# Working through changes to a nanobody against the ribonuclease P protein

The starting design is a 118-residue nanobody that lies against the C-terminal helix of its target, the ribonuclease P protein component from Bacteroidia, and reaches across to a second helix and the loop after it.

Target sequence: MNRTFPKSEHLYGIKTIERLYNQGSVFVSYPFRVVYFMVEDKTESVPVRAMVSVSKRKFKNAVDRNRIKRLMRETYRLNKSRLIEFIRENDLNVHLAFQYISDEIISFAEMNSKMEKALDKLIKIISVKVKNIDEIG

Starting nanobody: QVQLVESGGGLVQAGGSLRLSCAASGSGVSRLLMGWYRQAPGKQRDFLAVISSGGWILYADSVKGRFTISRDNAKNTAYLQMNSLKVEDTAVYYCAAISLARPRLAYWGQGTQVTVSS

A model of the two together, with the target as the first chain:
């Protein structure tokens, strides 16, 4: 089980991030607003690239923002395996962003549970196409 | 070109079991999801179950606990074990090979009849 979050799995680059926010799909799984984009480019080397963000407007203290980002990355690292396997098994590539939308810093335990729920919801959203015959073909 | 051949259908008494098979052939088939659907007369085709090459599985609530999907990747064959069959399970059962990356790319078998008598 891969529990690392290496640089190759990080989402960065101005054009890539702009495409994600301009063309991506969005859902809420409190405390996250999740933005995702199904990449059609066959040159992607990993199934999923992800980033986290915390609003400067909501959290003016950089120490607090960095703490939230660390919790988000750590909990993503610990829960990503099911998503990674699902995406790889289905020959997909996905760009993700997690936007923290709570006004409070939540505990590691709560963040971990919420991250697992958010990733499971993403799997469900992508998979619903098999249940809907009109969208299969 | 992907081709799918279903087998294992037939007549069974209520409470009985059947195992359906779907053999897939063609370019790229090993990377596709394989799934089972059914269509009763006068009704829309209903989703039952799907399995990926890596073992990811999803069931419809209506069959969860009674039906089990499995896959032999070496043979590119999917199976549907149907237990505790009811008269309302009577339908034509279809195998499908599906890409989530390209939902317009779905391949269908010709179907196999399952008839459950009381």
């Amino acid at each position: 089980m891969n529990r690392t979050f290496p640089k190759s799995e990080h989402l960065y680059g101005i054009k890539t991030i702009e495409r994600l926010y301009n063309q991506g799909s969005v859902f809420v799984s409190y405390p996250f607003r999740v933005v995702y984009f199904m990449v059609e480019d066959k040159t992607e080397s990993v199934p999923v690239r992800a980033m986290v963000s915390v609003s400067k407007r909501k959290f003016k203290n950089a120490v607090d923002r960095n703490r939230i980002k660390r919790l988000m990355r750590e909990t993503y690292r610990l829960n990503k395996s099911r998503l990674i396997e699902f995406i790889r098994e289905n020959d997909l590539n996905v760009h993700l962003a997690f936007q923290y939308i709570s006004d409070e810093i939540i505990s590691f335990a709560e963040m971990n549970s919420k991250m697992e729920k958010a990733l499971d919801k993403l799997i469900k959203i992508i998979s619903v196409k098999v249940k809907n015959i009109d969208e299969i073909g | 070109q992907v081709q799918l051949v279903e087998s294992g259908g037939g007549l069974v008494q209520a409470g009985g079991s059947l195992r359906l098979s779907c053999a897939a052939s063609g370019s790229g088939v090993s990377r596709l999801l394989m799934g089972w659907y059914r269509q009763a007369p006068g009704k829309q085709r209903d989703f039952l179950a799907v399995i990926s090459s890596g073992g990811w599985i999803l069931y419809a609530d209506s069959v969860k606990g009674r039906f089990t999907i499995s896959r032999d990747n070496a043979k590119n064959t999917a199976y549907l074990q149907m237990n505790s069959l009811k008269v309302e399970d009577t339908a034509v059962y279809y195998c499908a090979a599906i890409s989530l990356a390209r939902p317009r790319l779905a391949y269908w078998g010709q179907g196999t009849q399952v008839t459950v008598s009381s």

Numbering is sequential along each chain, with no antibody scheme. The binder's framework residues Tyr37, Arg45 and Phe47 together cover target Val130, Lys131 and Ile133. Arg31 in CDR1 pairs with target Asp91, Trp56 in CDR2 rests on target Phe86 and Ser127, and CDR3 meets target Leu92 and Ile136.

Every structure and binding effect here is computed rather than measured. Each candidate is made from, and compared with, the best design so far, called the template.

## W56P

Putting proline at CDR2 position 56 makes predicted binding far weaker. The tryptophan spans target Phe86 and Ser127, one on each helix, whereas the candidate has no reliable pose. Proline probably supplies too little surface, and it may also distort the loop.

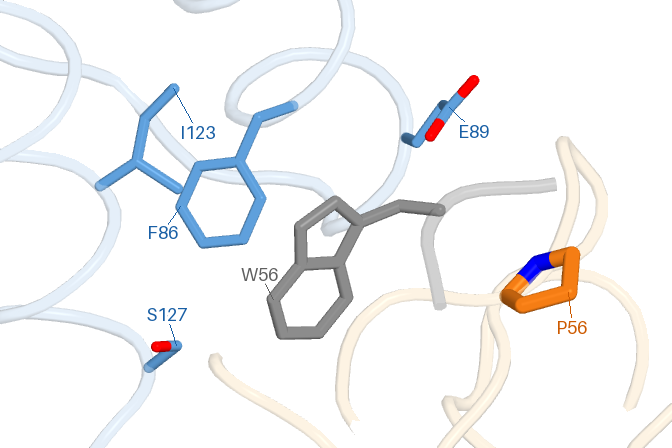
W56P overlaid on the template's pose, with the old side chain gray, the new one orange, and target Phe86, Glu89, Ile123 and Ser127 blue. Each close-up shows one of several predicted models, with close polar atoms joined by dashes; some don't hold up in repeat predictions, and the text doesn't count them.

## R31H

The CDR1 change R31H scores far below the template. Arginine lies against target Asp91 and forms a salt bridge with it, but with histidine the binder cannot be placed confidently. A shorter, mostly neutral side chain is likely a poor partner for that carboxylate.

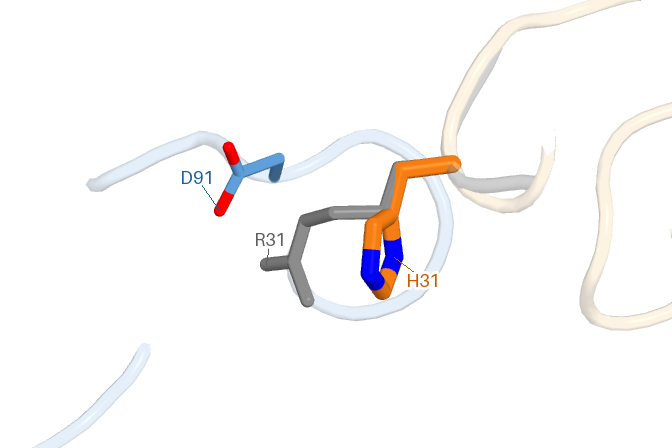
R31H overlaid on the template's pose beside target Asp91.

## G54H

With G54H in CDR2, computed binding goes up. Glycine only grazes target Glu89, while histidine leans on it and hydrogen-bonds to its backbone. The end of this helix seems to have room for a ring that offers both surface and a polar group. This candidate becomes the template.

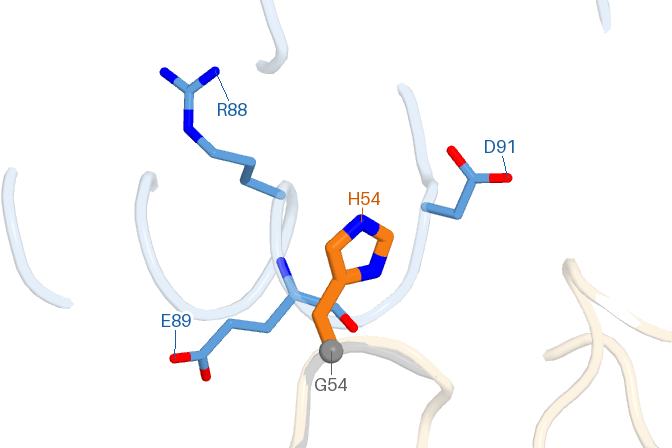
G54H near target Arg88, Glu89 and Asp91, with the old binder overlaid on the new pose.

## V50F, S52R and R104S

Combining V50F and S52R in CDR2 with R104S in CDR3 sharply reduces predicted binding. In the template, Val50 contacts target Val130, Ser52 hydrogen-bonds to the backbone of target Glu89, and Arg104 just reaches target Glu135. No dependable pose emerges afterward. Crowding by the larger CDR2 side chains is plausible, but no single change can be blamed.

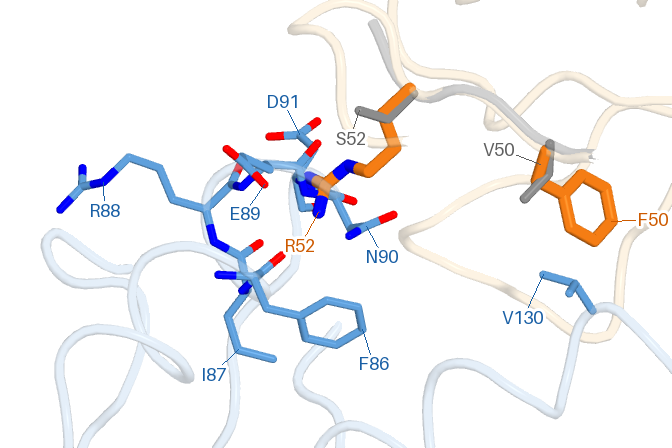
S52R and V50F overlaid on the template's pose, with target Phe86 through Asp91 and Val130.

## A106V

Computed binding goes down steeply with A106V in CDR3. The alanine has only marginal contact with target Ile133 and Ile136, yet the valine candidate has no convincing pose. Those light contacts do not explain so large a loss.

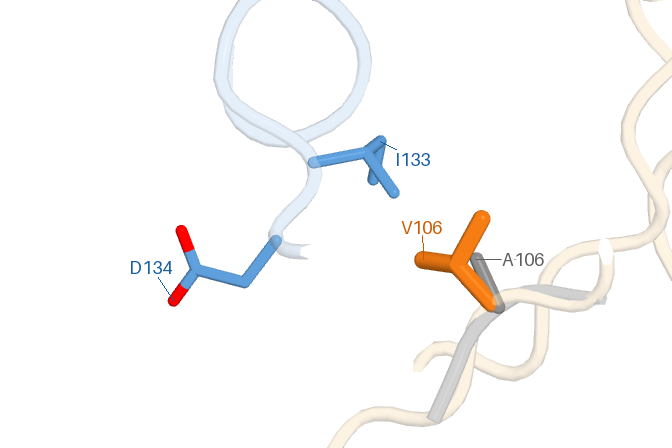
A106V overlaid on the template's pose near target Ile133 and Asp134.

## P103L

P103L, also in CDR3, scores below the template. Proline skims target Ile133, while leucine reaches target Lys129 and Ile136, and binder Tyr37 picks up Ile133. However, the binder loses the Arg102 salt bridge to target Glu40, along with the packing of Val50 on target Val130 and Trp108 on target Glu135. These losses may outweigh the local gain.

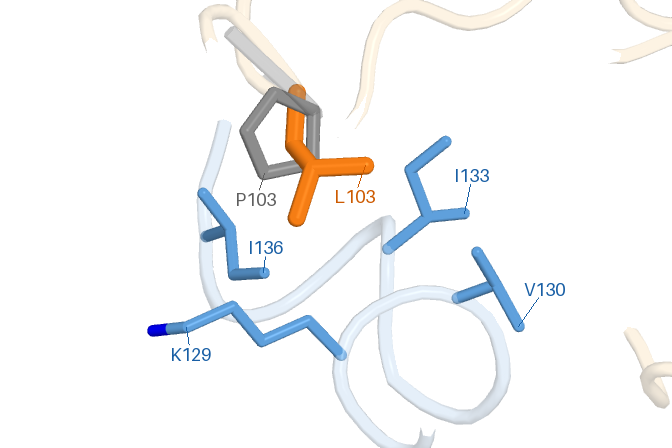
P103L with target Lys129, Val130, Ile133 and Ile136.

## I98P

Predicted binding is weaker with I98P at the start of CDR3. Isoleucine contacts target Ile133, and proline meets both that residue and Val130. Binder Tyr37 also gains Ile133, while binder Trp108 leaves target Glu135. The contacts give no clear reason for the drop, though proline's backbone restrictions could be costly.

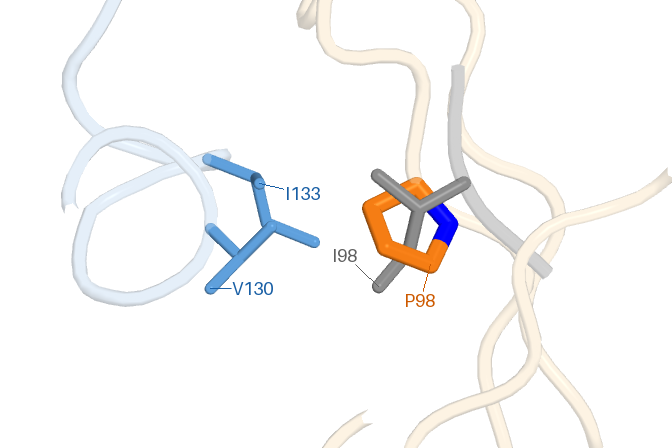
I98P beside target Val130 and Ile133.

## V50I, I98W and A101W

The candidate carrying V50I in CDR2 with I98W and A101W in CDR3 scores far below the template. Beforehand, Val50 sits on target Val130, Ile98 sits on target Ile133, and Ala101 brushes target Met38 and Leu92. Afterward the placement is uncertain. All three changes add bulk, so together they may overfill the interface.

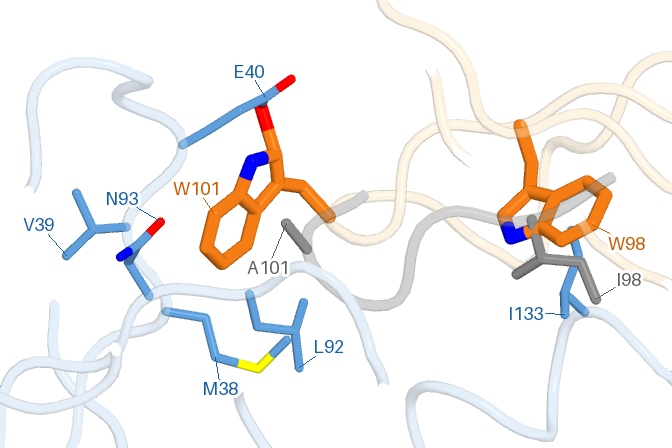
A101W and I98W among target residues including Met38, Glu40, Leu92 and Ile133.

## P103I

Isoleucine at CDR3 position 103 leaves predicted binding greatly reduced. The proline's faint contact with target Ile133 gives way to a complex with no trustworthy pose. Leucine is less damaging on the same template, which suggests that branching next to the backbone suits this loop especially poorly.

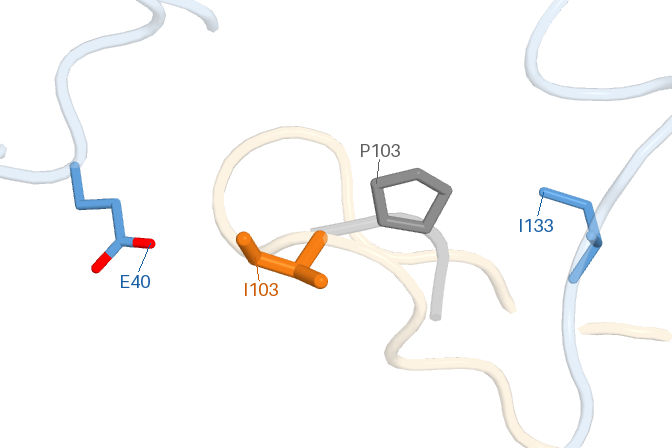
P103I overlaid on the template's pose with target Glu40 and Ile133.

## V50Y, S52I and R102F

When V50Y and S52I in CDR2 join R102F in CDR3, computed binding falls a long way. The template uses these positions to cover target Val130, hydrogen-bond to the Glu89 backbone and form a salt bridge with Glu40. The candidate has no settled pose. Removing a hydroxyl, removing a charge and enlarging position 50 could each contribute.

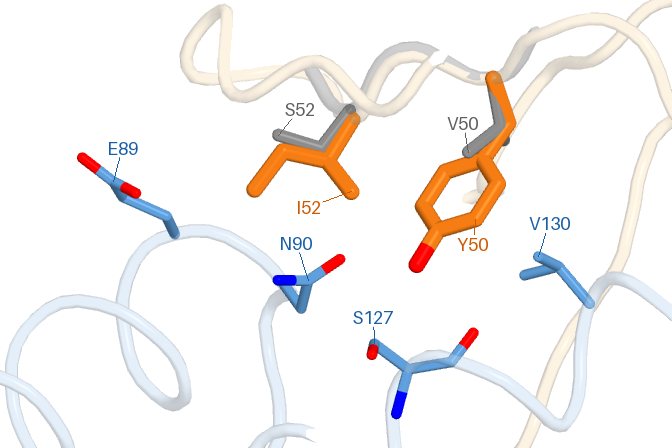
V50Y and S52I overlaid on the template's pose near target Glu89, Asn90, Ser127 and Val130.

## I98F, P103L and R104S

Predicted binding is improved by the CDR3 combination of I98F, P103L and R104S. Phe98 covers target Val130 as well as Ile133. Leu103 lies across target Lys129, Ile133 and Ile136, where proline hardly made contact, and Ser104 meets target Ile136 in place of arginine's glancing touch on Glu135.

Elsewhere, binder Arg31, Tyr37 and Arg45 gain packing on target Lys42, Ile133 and Asp134, respectively. Binder Trp56, Arg102 and Trp108 lose theirs on target Ser127, Glu40 and Glu135.

Fuller hydrophobic coverage of the C-terminal helix is a reasonable explanation. P103L alone is unfavorable, so its companions matter, though their shares cannot be separated. All three changes enter the template.

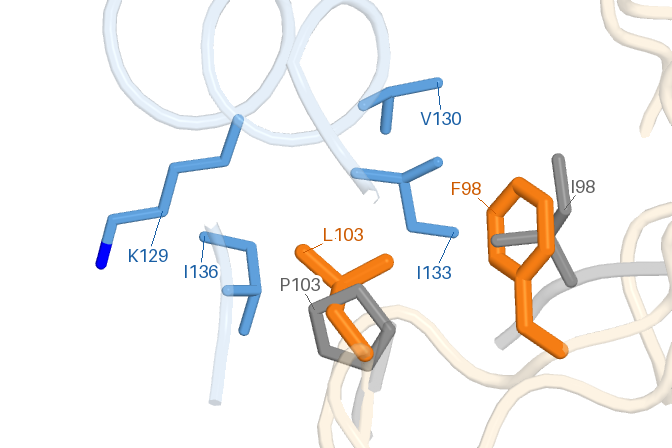
P103L and I98F against target Lys129, Val130, Ile133 and Ile136.

## A106V on the current template

This time A106V scores above the template and is kept. Valine turns alanine's slight touch on target Ile133 into real packing, although binder Ser53 loses a hydrogen bond to target Asp91 and binder Ser104 leaves target Ile136. The same change is very damaging before the three CDR3 substitutions, so they presumably reshape the loop to accommodate it.

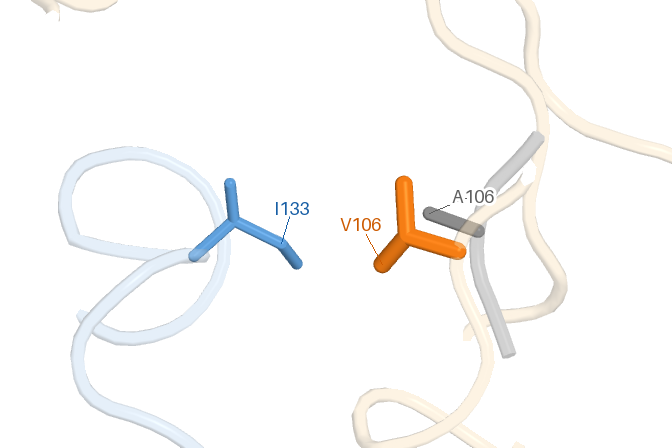
A106V next to target Ile133.

## L58E

Predicted binding is essentially unchanged by L58E in CDR2. Leucine rests on target Ser127 and Lys131, whereas glutamate scarcely reaches Lys131 and forms no salt bridge. Binder Ser53 and Trp56 gain contacts while Arg31, Ser99 and Ala101 lose some, perhaps cancelling out. The template keeps leucine.

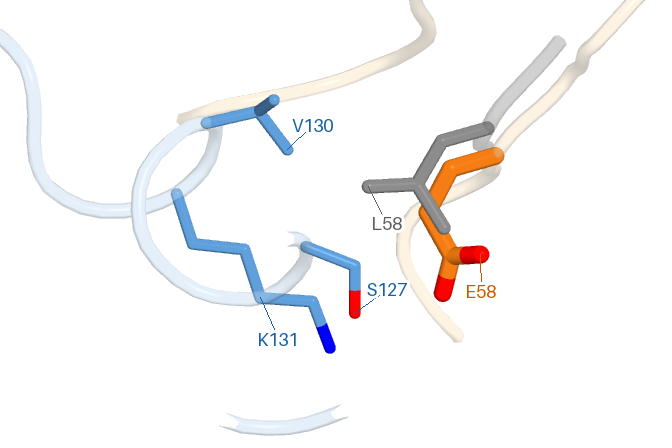
L58E with target Ser127, Val130 and Lys131.

## S52F

S52F in CDR2 makes predicted binding much weaker. Serine's hydrogen bond to the target Glu89 backbone disappears, the phenyl ring lands on target Ser127, and the pose shifts. Binder Trp56 trades target Glu89 and Asn90 for Ile123, and binder Arg31 loses its hydrogen bond to the target Asp91 backbone. A need for a small polar residue here would also fit the combinations containing S52R and S52I.

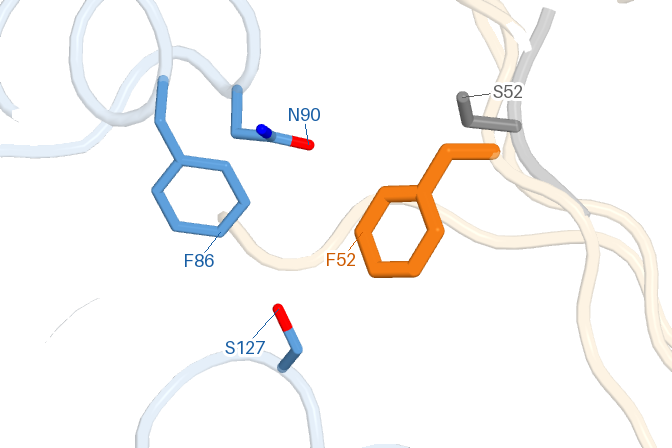
S52F near target Phe86, Asn90 and Ser127, with the old binder overlaid on the new pose.

## L33Y

The CDR1 candidate L33Y scores far below the template. Leucine only brushes target Asn90, and tyrosine leaves the binder without a credible placement. The old contact says little about why, though the larger ring may not fit between the partners.

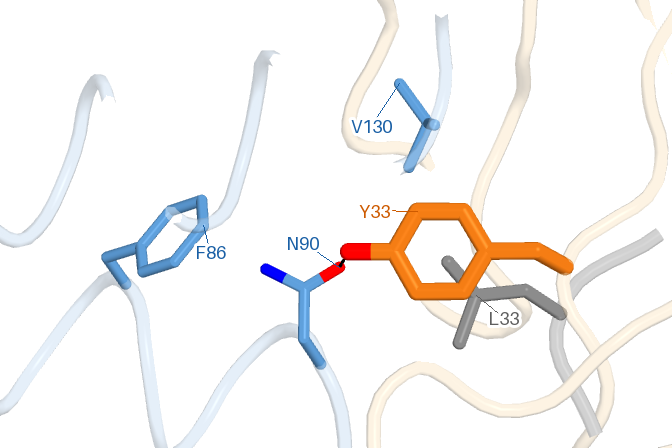
L33Y with target Phe86, Asn90 and Val130.

## S99E

Computed binding goes down with S99E in CDR3. Serine hydrogen-bonds to target Glu40, whereas glutamate merely grazes target Lys42. Binder Ala101 also comes off Glu40, and at target Asp91 binder Ser53 gains a hydrogen bond while Arg31 loses one. The likely cost is replacing a hydrogen-bond donor with a negative charge beside an acidic residue.

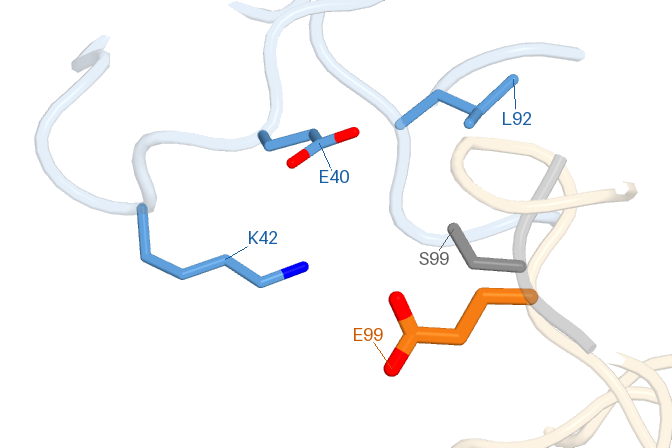
S99E among target Glu40, Lys42 and Leu92.

## V50A

Trimming CDR2 with V50A leaves predicted binding about the same. Alanine retains little of valine's contact with target Val130, and binder Arg31 loses its hydrogen bond to the target Asp91 backbone. Valine's packing may be dispensable because binder Phe47 and Phe98 also cover Val130. The template stays as it is.

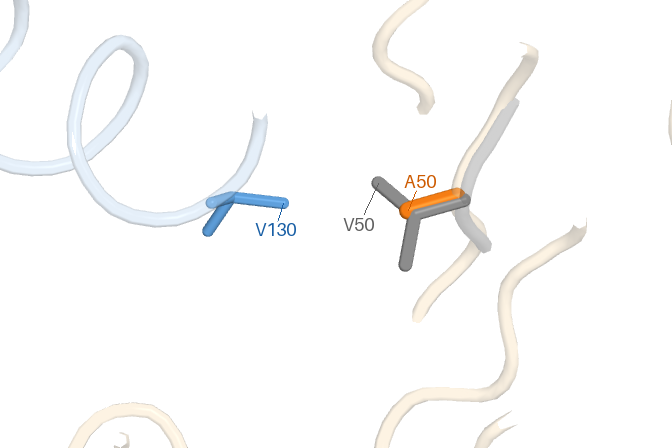
V50A beside target Val130.

## L100Q

With L100Q in CDR3, predicted binding is severely reduced. Leucine nestles among target Phe86, Asn90, Leu92 and Ile126, a mostly hydrophobic site involving both helices. The glutamine candidate has no reliable pose, probably because a polar amide is costly to bury there.

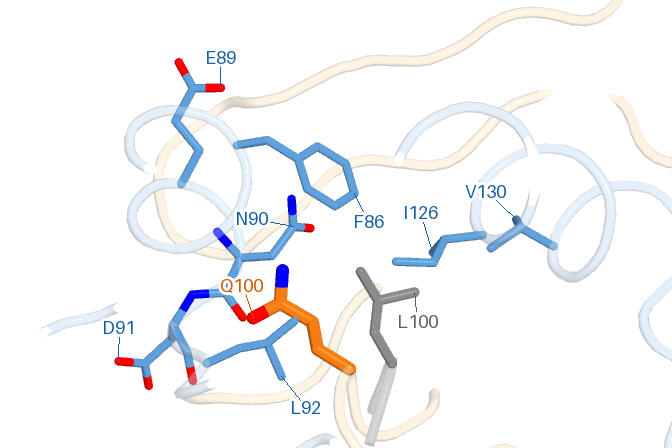
L100Q overlaid on the template's pose, with target residues including Phe86, Asn90, Leu92 and Ile126.

## The resulting design

The best design carries G54H, I98F, P103L, R104S and A106V. It scores far above the starting nanobody, and its interface is predicted with confidence.

Final sequence: QVQLVESGGGLVQAGGSLRLSCAASGSGVSRLLMGWYRQAPGKQRDFLAVISSHGWILYADSVKGRFTISRDNAKNTAYLQMNSLKVEDTAVYYCAAFSLARLSLVYWGQGTQVTVSS

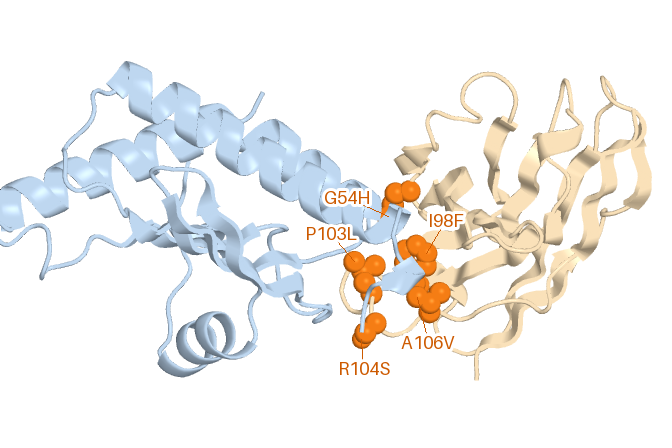
The whole final complex, with the target pale blue, the binder pale orange and the side chains that differ from the start as orange spheres.

## What this target wants from a binder

The predictions favor hydrophobic coverage of the target's C-terminal helix, especially Val130 and Ile133. Binder Phe98, Leu103 and Val106 supply it together with framework Tyr37, Phe47 and Trp108. The CDR3 changes, including Ser104, are best treated as a set, since leucine at 103 and valine at 106 each lower predicted binding when placed alone in the original loop. Around target Phe86, the preference is for a large aromatic at binder position 56 and an aliphatic side chain at 100.

At the polar patches, the favored design pairs binder Arg31 with target Asp91 and binder Arg45 with target Asp134. Small hydrogen-bond donors at binder positions 52 and 99 serve the target's Glu89 backbone and Glu40, while binder His54 adds contact at Glu89 and Asp91.

Binder position 58 tolerates glutamate and position 50 tolerates alanine, without gain. The predictions argue against bulky aromatics at 33 or 52, proline at 56 or 98, histidine at 31, an acid at 99, a polar residue at 100 and, at least in the original CDR3, isoleucine at 103.